Designing a nanobody against a thiamine phosphate synthase/TenI domain-containing protein

The target, a thiamine phosphate synthase/TenI domain-containing protein from Verrucomicrobiota: MSSTLRIAVISSPNFQKGEPKMVTELLENGLDKFHLRKPDHSVARTAEFLDAIPRRMLKKIIIHRTPELLKDYPVGGYHHTARESLKPFRRSRSRSLHKLKELANVEPELSYVFFGPVYHSISKVGHKPKVPLADIRKSLAKLSKNPNRPMVYALGGIRRNKIGYLMDTGFDGVALLGSIWGKPNPVHAFKEFARTFDSHASRLKGGF

The starting nanobody, numbered sequentially along its chain: EVQLVESGGGLVQAGGSLRLSCVASGIIISNNQIAWYRQPPGNERDWVATIYDDLTDYADSVKGRFTVSRDNAKNTLYLQMNSLEPEDTATYYCWDKYNNIWGQGTLVTVSS

Here is the predicted structure of the unmutated complex.
Amino acid sequence: MSSTLRIAVISSPNFQKGEPKMVTELLENGLDKFHLRKPDHSVARTAEFLDAIPRRMLKKIIIHRTPELLKDYPVGGYHHTARESLKPFRRSRSRSLHKLKELANVEPELSYVFFGPVYHSISKVGHKPKVPLADIRKSLAKLSKNPNRPMVYALGGIRRNKIGYLMDTGFDGVALLGSIWGKPNPVHAFKEFARTFDSHASRLKGGF
Amino acid sequence: EVQLVESGGGLVQAGGSLRLSCVASGIIISNNQIAWYRQPPGNERDWVATIYDDLTDYADSVKGRFTVSRDNAKNTLYLQMNSLEPEDTATYYCWDKYNNIWGQGTLVTVSS
């Protein structure tokens, strides 16, 4: 899988000045899936954001929590919460999972899933991962025997120095928020993550 | 833009063979989970075969008769169908799971 397909970027929870331009730049630099999640904002405000994205790029936007917009915008997918019933949709369908039972019972119709939090979240003091990485490894090893499985992206506290270990654990990719938006140059941060996947993949393919 | 184009369908006698092709653009087929599905007349789409990395899997009804493969240089997925039965009559689709994109389909008719 291309190194840029191993990275999903999730929006900050609040709208920010210049955000549509920065998201457009991420997409122009190879980001394939941008997850637009604004949980405390109106559908109308979310629609304004989508109006500011070049129309050709909307197929790379995955919306959260605003299914009303699926009819009006040619977005690339819809992201479900762990409890939300799976909606029919003509493009990518994804879901956040938090428990090993959910991962073991993952819907085969899903394009990919986020699993987490894998590491401590800096933005939520006291919020800890509940599932040890060793148990995640066992579940992913079992799941990897099925070529029909959705891809599994690690979510929660992901930093660049964890990529090698997460790939060895069996994750297919990572979903990033703070590691992108907490940097002075989000595009540079994204490219550094992509390069890190490239470096790891080269070591594994016997090109030691 | 991701696009999948199936070809190679047609009319074939029971016991015959056919090879379907799925040409992909906008993705690298070796990087994606690509599957074959089929839709018998008046029925829902049924999974047929999947290839991902070095793994293949098949529906029980086609095991031993169908083989999925790919040619990375041509960015093409294949379905070799042998020992065809009238029950194999369907429109065959390839599917990119990551983007949830379907091809237009190619019709296979197996006469008794």

All structures and outcomes described here are computed predictions, and none has been measured in an experiment.

1. What does Trp95→Ile/Lys97→Trp do in the nanobody's CDR3, where Trp95 grazes target Pro108 and Glu109, and Lys97 hydrogen-bonds to the target backbone at Pro108, Leu110 and Asn148? The modelled interaction gets much weaker, and no reliable pose emerges. Tryptophan probably cannot replace lysine's amino group as a donor to several backbone carbonyls, though either mutation could contribute.

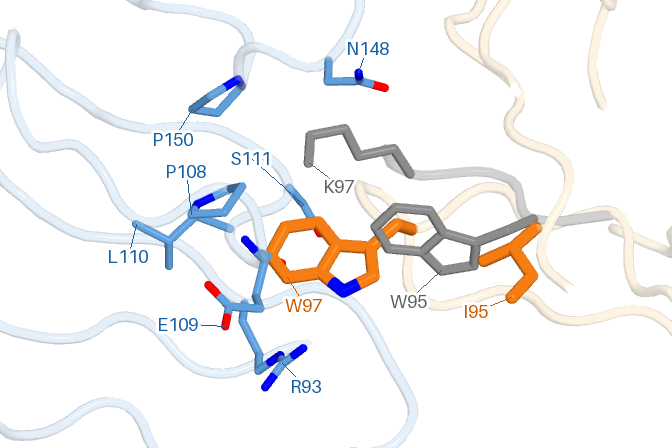
Trp95→Ile/Lys97→Trp overlaid on the earlier pose near target Pro108 and Asn148, with old side chains gray, new ones orange and target residues blue. These views use one predicted model apiece and draw its polar contacts as dashes; the text goes by what most predictions agree on, which may be fewer bonds.

2. In CDR2, Thr50 hydrogen-bonds to target Asn148 and Tyr52 rests on target Pro147 and Arg149, while CDR3's Tyr98 lies against target Leu5, Lys33, Tyr112 and Met151. How does Thr50→Leu/Tyr52→Val/Tyr98→Gly fare? This candidate is predicted to bind far worse and cannot be placed with confidence. Losing a hydroxyl at position 50 and two large packing surfaces together is a plausible cause.

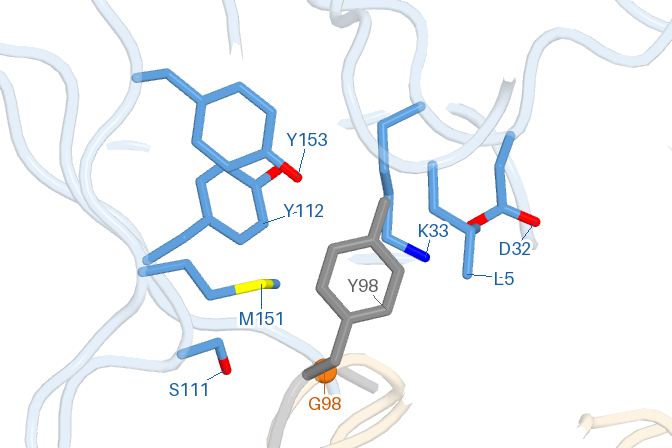
Tyr98→Gly overlaid on the earlier pose, near target Leu5, Tyr112 and Met151.

3. What follows from Asn31→Ser/Tyr52→His/Tyr98→Trp, which alters the same tyrosines and a CDR1 asparagine hydrogen-bonded to the backbone of target Met1? The predicted effect is neutral, so the starting design stays. Ser31 touches Met1 without that bond, and His52 keeps target Pro147 but loses Arg149. Trp98 retains the tyrosine's contacts and adds target Tyr153, so small gains and losses may cancel.

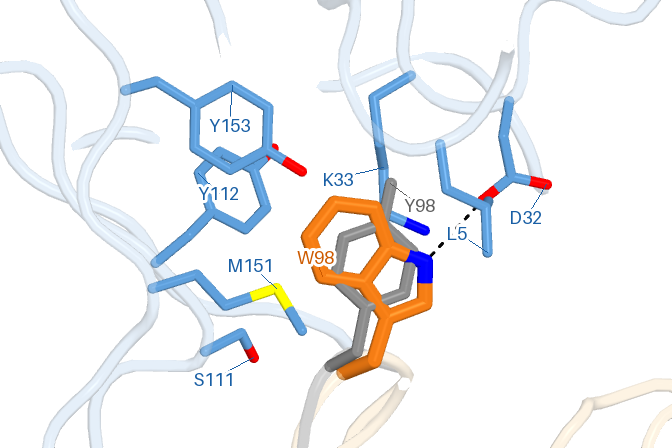
Tyr98→Trp among target Leu5, Tyr112, Met151 and Tyr153.

4. CDR2's Thr56 only brushes target Pro147, whereas Tyr98 both packs extensively and hydrogen-bonds to target Asp32. What is the effect of Thr56→Gln/Tyr98→Glu? The predicted effect is strongly negative, with no dependable pose. Glutamate probably suits this site poorly, since it would bring a negative charge beside both hydrophobic side chains and Asp32.

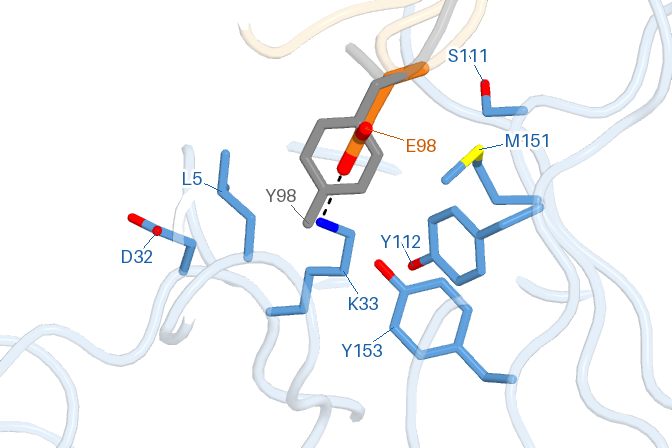
Tyr98→Glu with target Leu5, Asp32, Lys33 and Met151.

5. How does the design respond to Asn31→Gly/Ile101→Thr, given that Asn31 contacts target Met1 and CDR3's Ile101 leans on target Arg91? It is predicted to bind much worse, and its placement becomes uncertain. Glycine may loosen CDR1, and threonine offers less nonpolar surface, but the two effects cannot be separated.

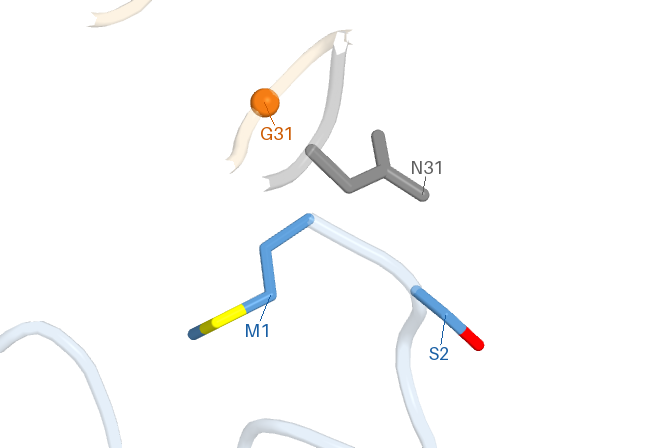
Asn31→Gly overlaid on the earlier pose, beside target Met1 and Ser2.

6. CDR2's Asp57 sits against target Pro147, and Tyr98 covers the target patch around Leu5 and Met151. What happens with Asp57→Ala/Tyr98→Ile? The modelled interaction gets stronger, and this becomes the best design so far. Ala57 keeps the proline contact, and Ile98 meets target Met1, Leu5 and Met151. The pose shifts: nanobody Asn100 gains target Arg93 but loses its bond to the Phe89 backbone, Asn99 loses its bond to target Lys33, and Asn31 eases off Met1. Nonpolar side chains may suit both mutated sites, though neither mutation is tested alone.

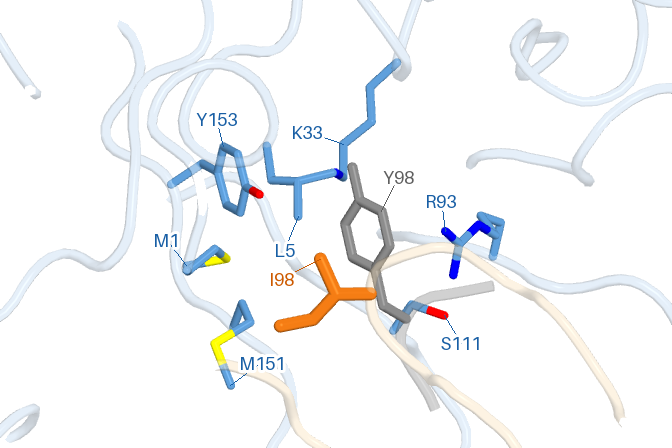
Tyr98→Ile with target Met1, Leu5 and Met151.

7. With Ala57 and Ile98 carried forward, what does Asn32→Thr/Leu55→Phe do, when CDR1's Asn32 has no steady target contact and CDR2's Leu55 rests on target Lys145 and Pro147? Predicted binding is far worse, leaving no trustworthy pose. The ring may fit poorly against this loop, or the change at position 32 may disturb the nanobody's own shape.

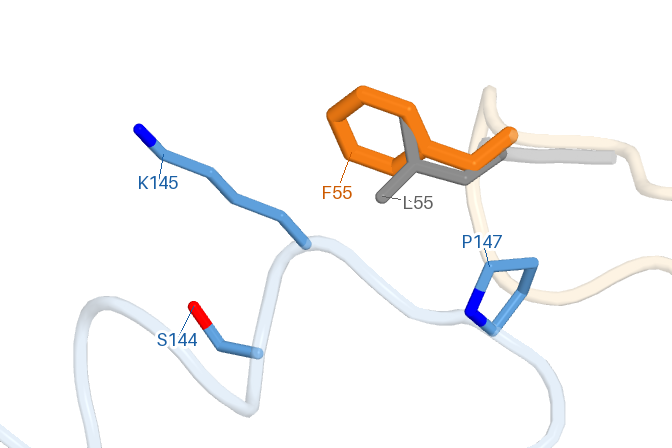
Leu55→Phe overlaid on the earlier pose, near target Lys145 and Pro147.

8. Nanobody Ala57 touches target Pro147, Lys97 now bonds to the target backbone at Pro108 and Asn148, and Asn99 touches target Leu5. How does Ala57→Val/Lys97→Val/Asn99→Arg compare? The modelled interaction gets far weaker, and the complex is poorly defined. Valine cannot make lysine's side-chain hydrogen bonds, a likely cost alongside any crowding from the other mutations.

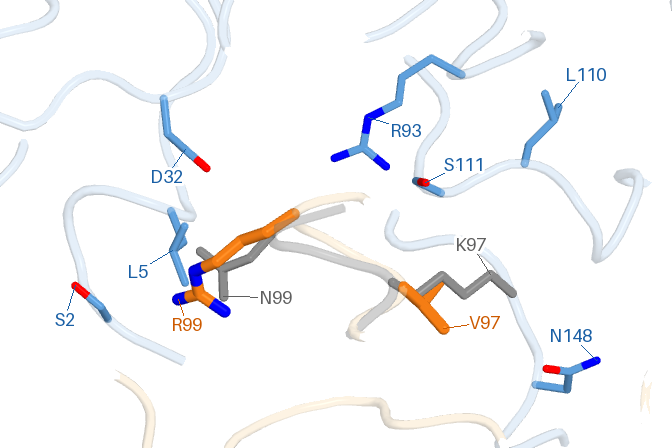
Lys97→Val/Asn99→Arg overlaid on the earlier pose, near target Leu5, Ser111 and Asn148.

9. What comes of Gln33→Ser/Thr50→Asp, where CDR1's Gln33 hydrogen-bonds to the target backbone at Pro147 and Arg149, and Thr50 bonds to target Asn148? The predicted effect is large and negative, with no convincing pose. Serine is probably too short to reach that backbone, and aspartate may pay a price for shedding water against the loop.

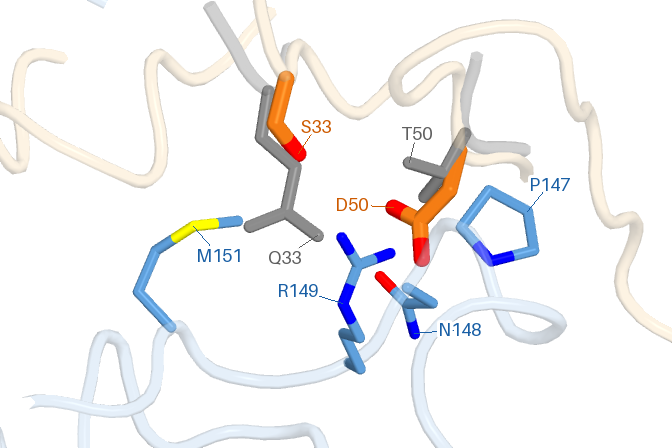
Gln33→Ser/Thr50→Asp overlaid on the earlier pose, along target Pro147, Asn148 and Arg149.

10. In CDR3, Ile98 contacts target Met1, Leu5 and Met151, Asn99 contacts Leu5, and Asn100 contacts target Arg93. What does Ile98→Tyr/Asn99→Ile/Asn100→Trp bring? The candidate is predicted to bind worse. Tyr98 keeps Met151 and bonds to the backbone of target Arg149, Ile99 only skims Leu5, and Trp100 lies against target Arg91 and Arg93. Lost packing around Met1 and Leu5 may outweigh the additions.

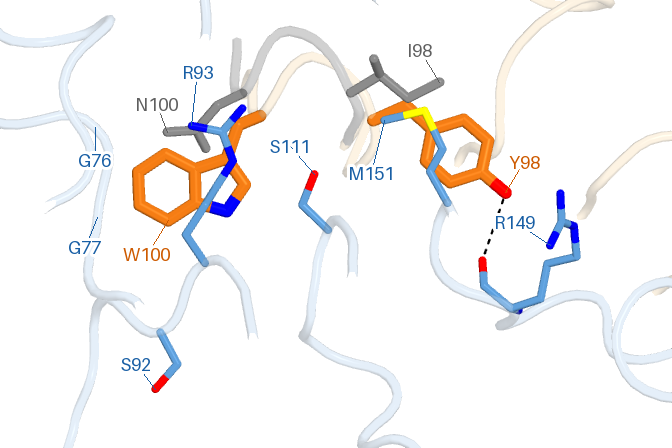
Ile98→Tyr/Asn100→Trp with target Arg93, Arg149 and Met151.

11. How does Leu55→Tyr/Thr56→Val/Lys97→Ser fare, replacing the leucine on target Lys145 and Pro147, its lightly touching neighbour, and the lysine bonded to the target backbone? The modelled interaction gets much weaker, and no clear pose remains. Serine lacks lysine's reach, and a ring at position 55 may fit badly, as suspected in candidate 7.

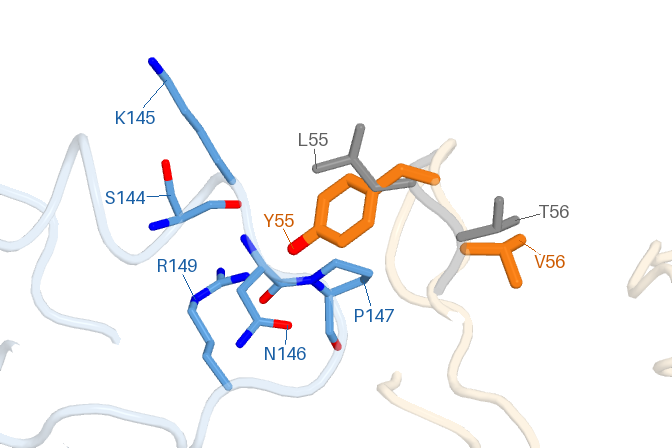
Leu55→Tyr/Thr56→Val overlaid on the earlier pose, near target Lys145 and Pro147.

12. Nanobody Asn31 now hardly reaches target Met1, while Lys97 links the target backbone at Pro108 and Asn148. What results from Asn31→Ala/Lys97→His? This candidate is predicted to bind far worse, without a reliable placement. Because Asn31 makes so little contact, suspicion falls mainly on histidine, which is shorter than lysine and usually uncharged.

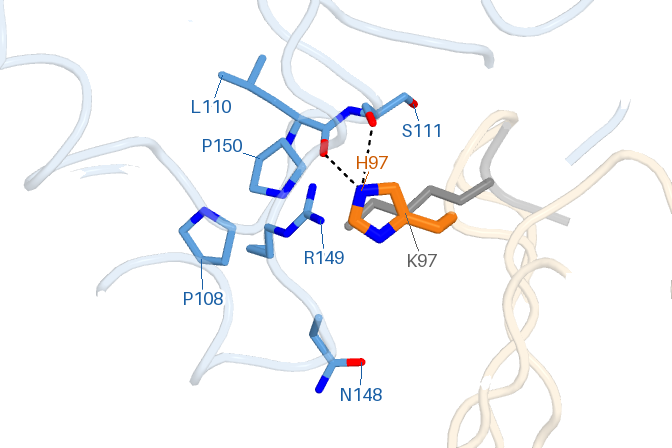
Lys97→His with target Pro108, Ser111 and Asn148.

13. What does Thr50→Ser/Leu55→Ile/Ile98→Phe do, with Thr50 bonded to target Asn148, Leu55 on target Lys145 and Pro147, and Ile98 on the target's hydrophobic patch? The predicted effect is negative. Ser50 keeps the bond, but Ile55 loses Lys145. The pose shifts, and Phe98 trades target Met1 and Leu5 for Lys33, Tyr112 and Tyr153, while nanobody Asn100 leaves target Arg93. These losses may count for more than the hydrogen bonds CDR3 gains.

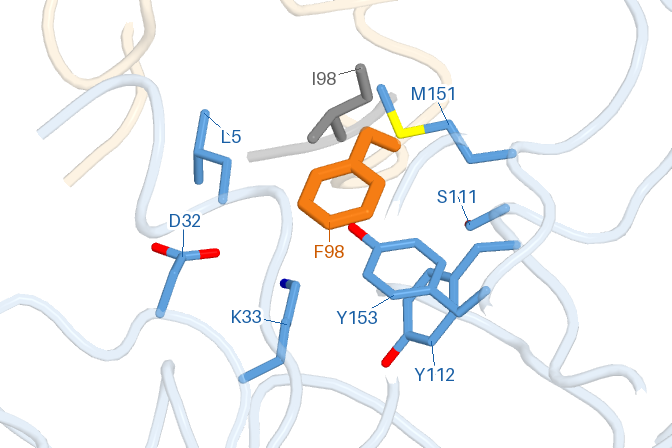
Ile98→Phe among target Lys33, Tyr112, Met151 and Tyr153.

14. Nanobody Gln33 and Thr50 hydrogen-bond to the target's Pro147–Arg149 loop, and Asn100 rests on target Arg93. Where does Gln33→Thr/Thr50→Gln/Asn100→Trp lead? The modelled interaction gets far weaker, with no credible pose. Trp100 is compatible with a defined pose in candidate 10, so altered side-chain lengths at positions 33 and 50 are the likelier cause.

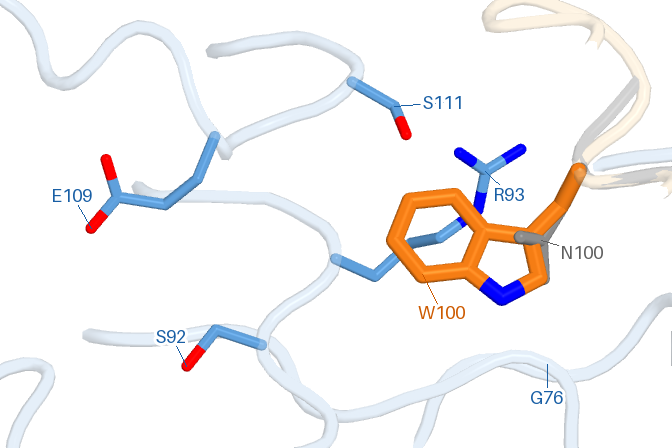
Asn100→Trp overlaid on the earlier pose, near target Ser92 and Arg93.

15. What is the outcome of Tyr52→Phe/Ala57→Asp/Ile98→Phe, given that Tyr52 touches target Pro147, Arg149 and Met151, Ala57 shares that proline, and Ile98 touches target Met1, Leu5 and Met151? Binding is predicted to be much worse, and the new contacts cannot be read with confidence. Restoring aspartate at 57 and a ring at 98 may undo the gain of candidate 6.

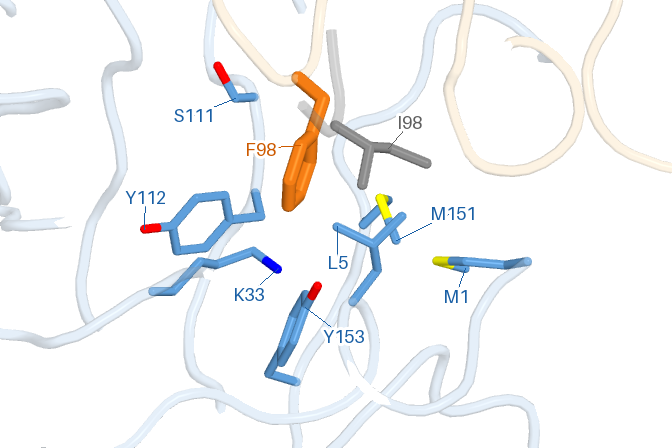
Ile98→Phe with target Met1, Leu5, Tyr112 and Met151.

16. How does Tyr52→Trp/Ala57→Asp/Ile98→Tyr perform at those same positions, facing the target's Pro147 loop and hydrophobic patch? The predicted effect is strongly negative, with no settled pose. This candidate amounts to the starting design with Trp52, and that design has a defined pose, so the larger ring probably fits poorly there.

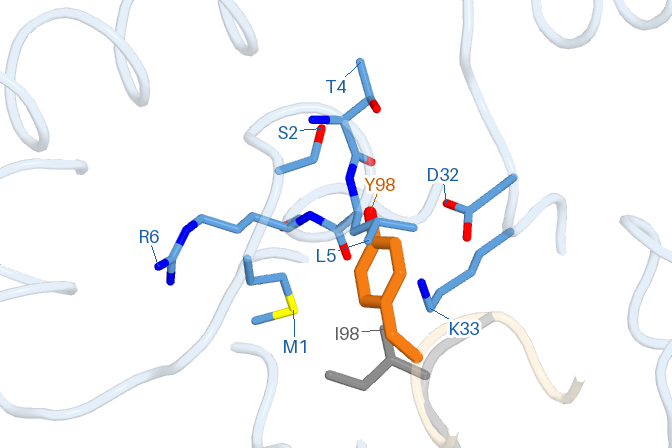
Ile98→Tyr with target Met1, Leu5, Asp32 and Lys33.

17. Nanobody Tyr52 lies on target Pro147, Arg149 and Met151, its CDR2 neighbour Asp53 has no steady target contact, and Asn100 touches target Arg93. What does Tyr52→Leu/Asp53→Gly/Asn100→Asp do? The candidate is predicted to bind better, and all three mutations are kept. Asp100 forms a salt bridge with Arg93, and Leu52 keeps Pro147 and Arg149 while exchanging Met151 for target Phe208. Nanobody Gln33 and Ile98 also gain Phe208, although Lys97 loses its bond to target Asn148. Charge pairing and new hydrophobic packing are plausible reasons, but Gly53, still without steady contact, could help indirectly.

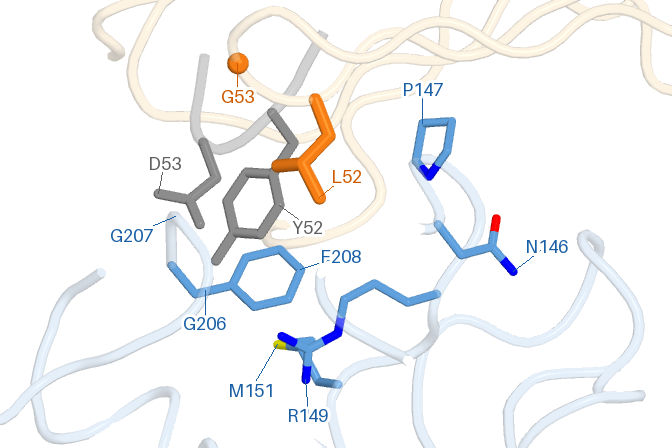
Tyr52→Leu/Asp53→Gly with target Pro147, Arg149 and Phe208.

Candidate 17 is the best design overall, carrying Tyr52→Leu/Asp53→Gly/Asp57→Ala/Tyr98→Ile/Asn100→Asp. It is predicted to bind far better than the starting design, and its modelled interface is moderately confident.

Its sequence: EVQLVESGGGLVQAGGSLRLSCVASGIIISNNQIAWYRQPPGNERDWVATILGDLTAYADSVKGRFTVSRDNAKNTLYLQMNSLEPEDTATYYCWDKINDIWGQGTLVTVSS

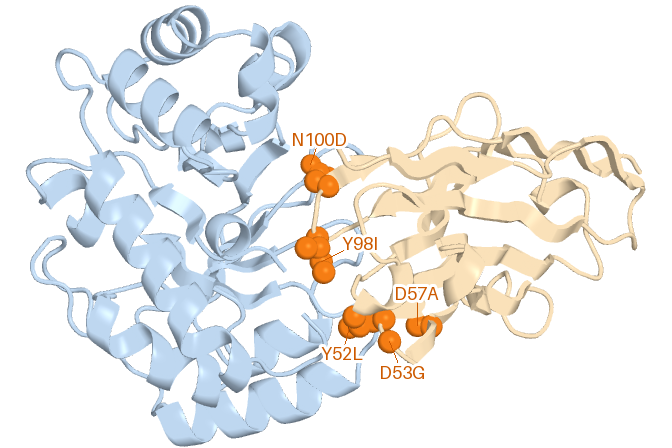
The whole final complex, with the target pale blue, the nanobody pale orange and side chains that differ from the start as orange spheres.

The predictions favor a binder that holds the target's loops with well-placed hydrogen bonds. Nanobody Gln33 reaches the target backbone at Pro147 and Arg149, Thr50 bonds to target Asn148, and Lys97 reaches the backbone of target Pro108. Long donors at 33 and 97 and a small hydroxyl side chain at 50 appear to suit these sites. Every candidate replacing Gln33 or Lys97 is predicted to bind far worse, although each carries other mutations too.

Around these bonds, the predictions favor aliphatic side chains: Leu52, Leu55 and Ala57 near target Pro147, and Ile98 against target Met1, Met151 and Phe208. An acidic residue at nanobody position 100 complements target Arg93. The framework adds packing that no candidate tests, with Tyr37, Arg45 and Trp102 on target Phe89, and Trp47 on target Pro108 and Asn148.

The predictions disfavor candidates with rings at nanobody position 55, tryptophan at 52, or glycine or glutamate at 98. Rings at 98 are accommodated in the starting pose, but every candidate that brings one back in place of isoleucine is predicted to bind worse. Because the mutations come in groups, these preferences are firmer for the combinations than for any single residue.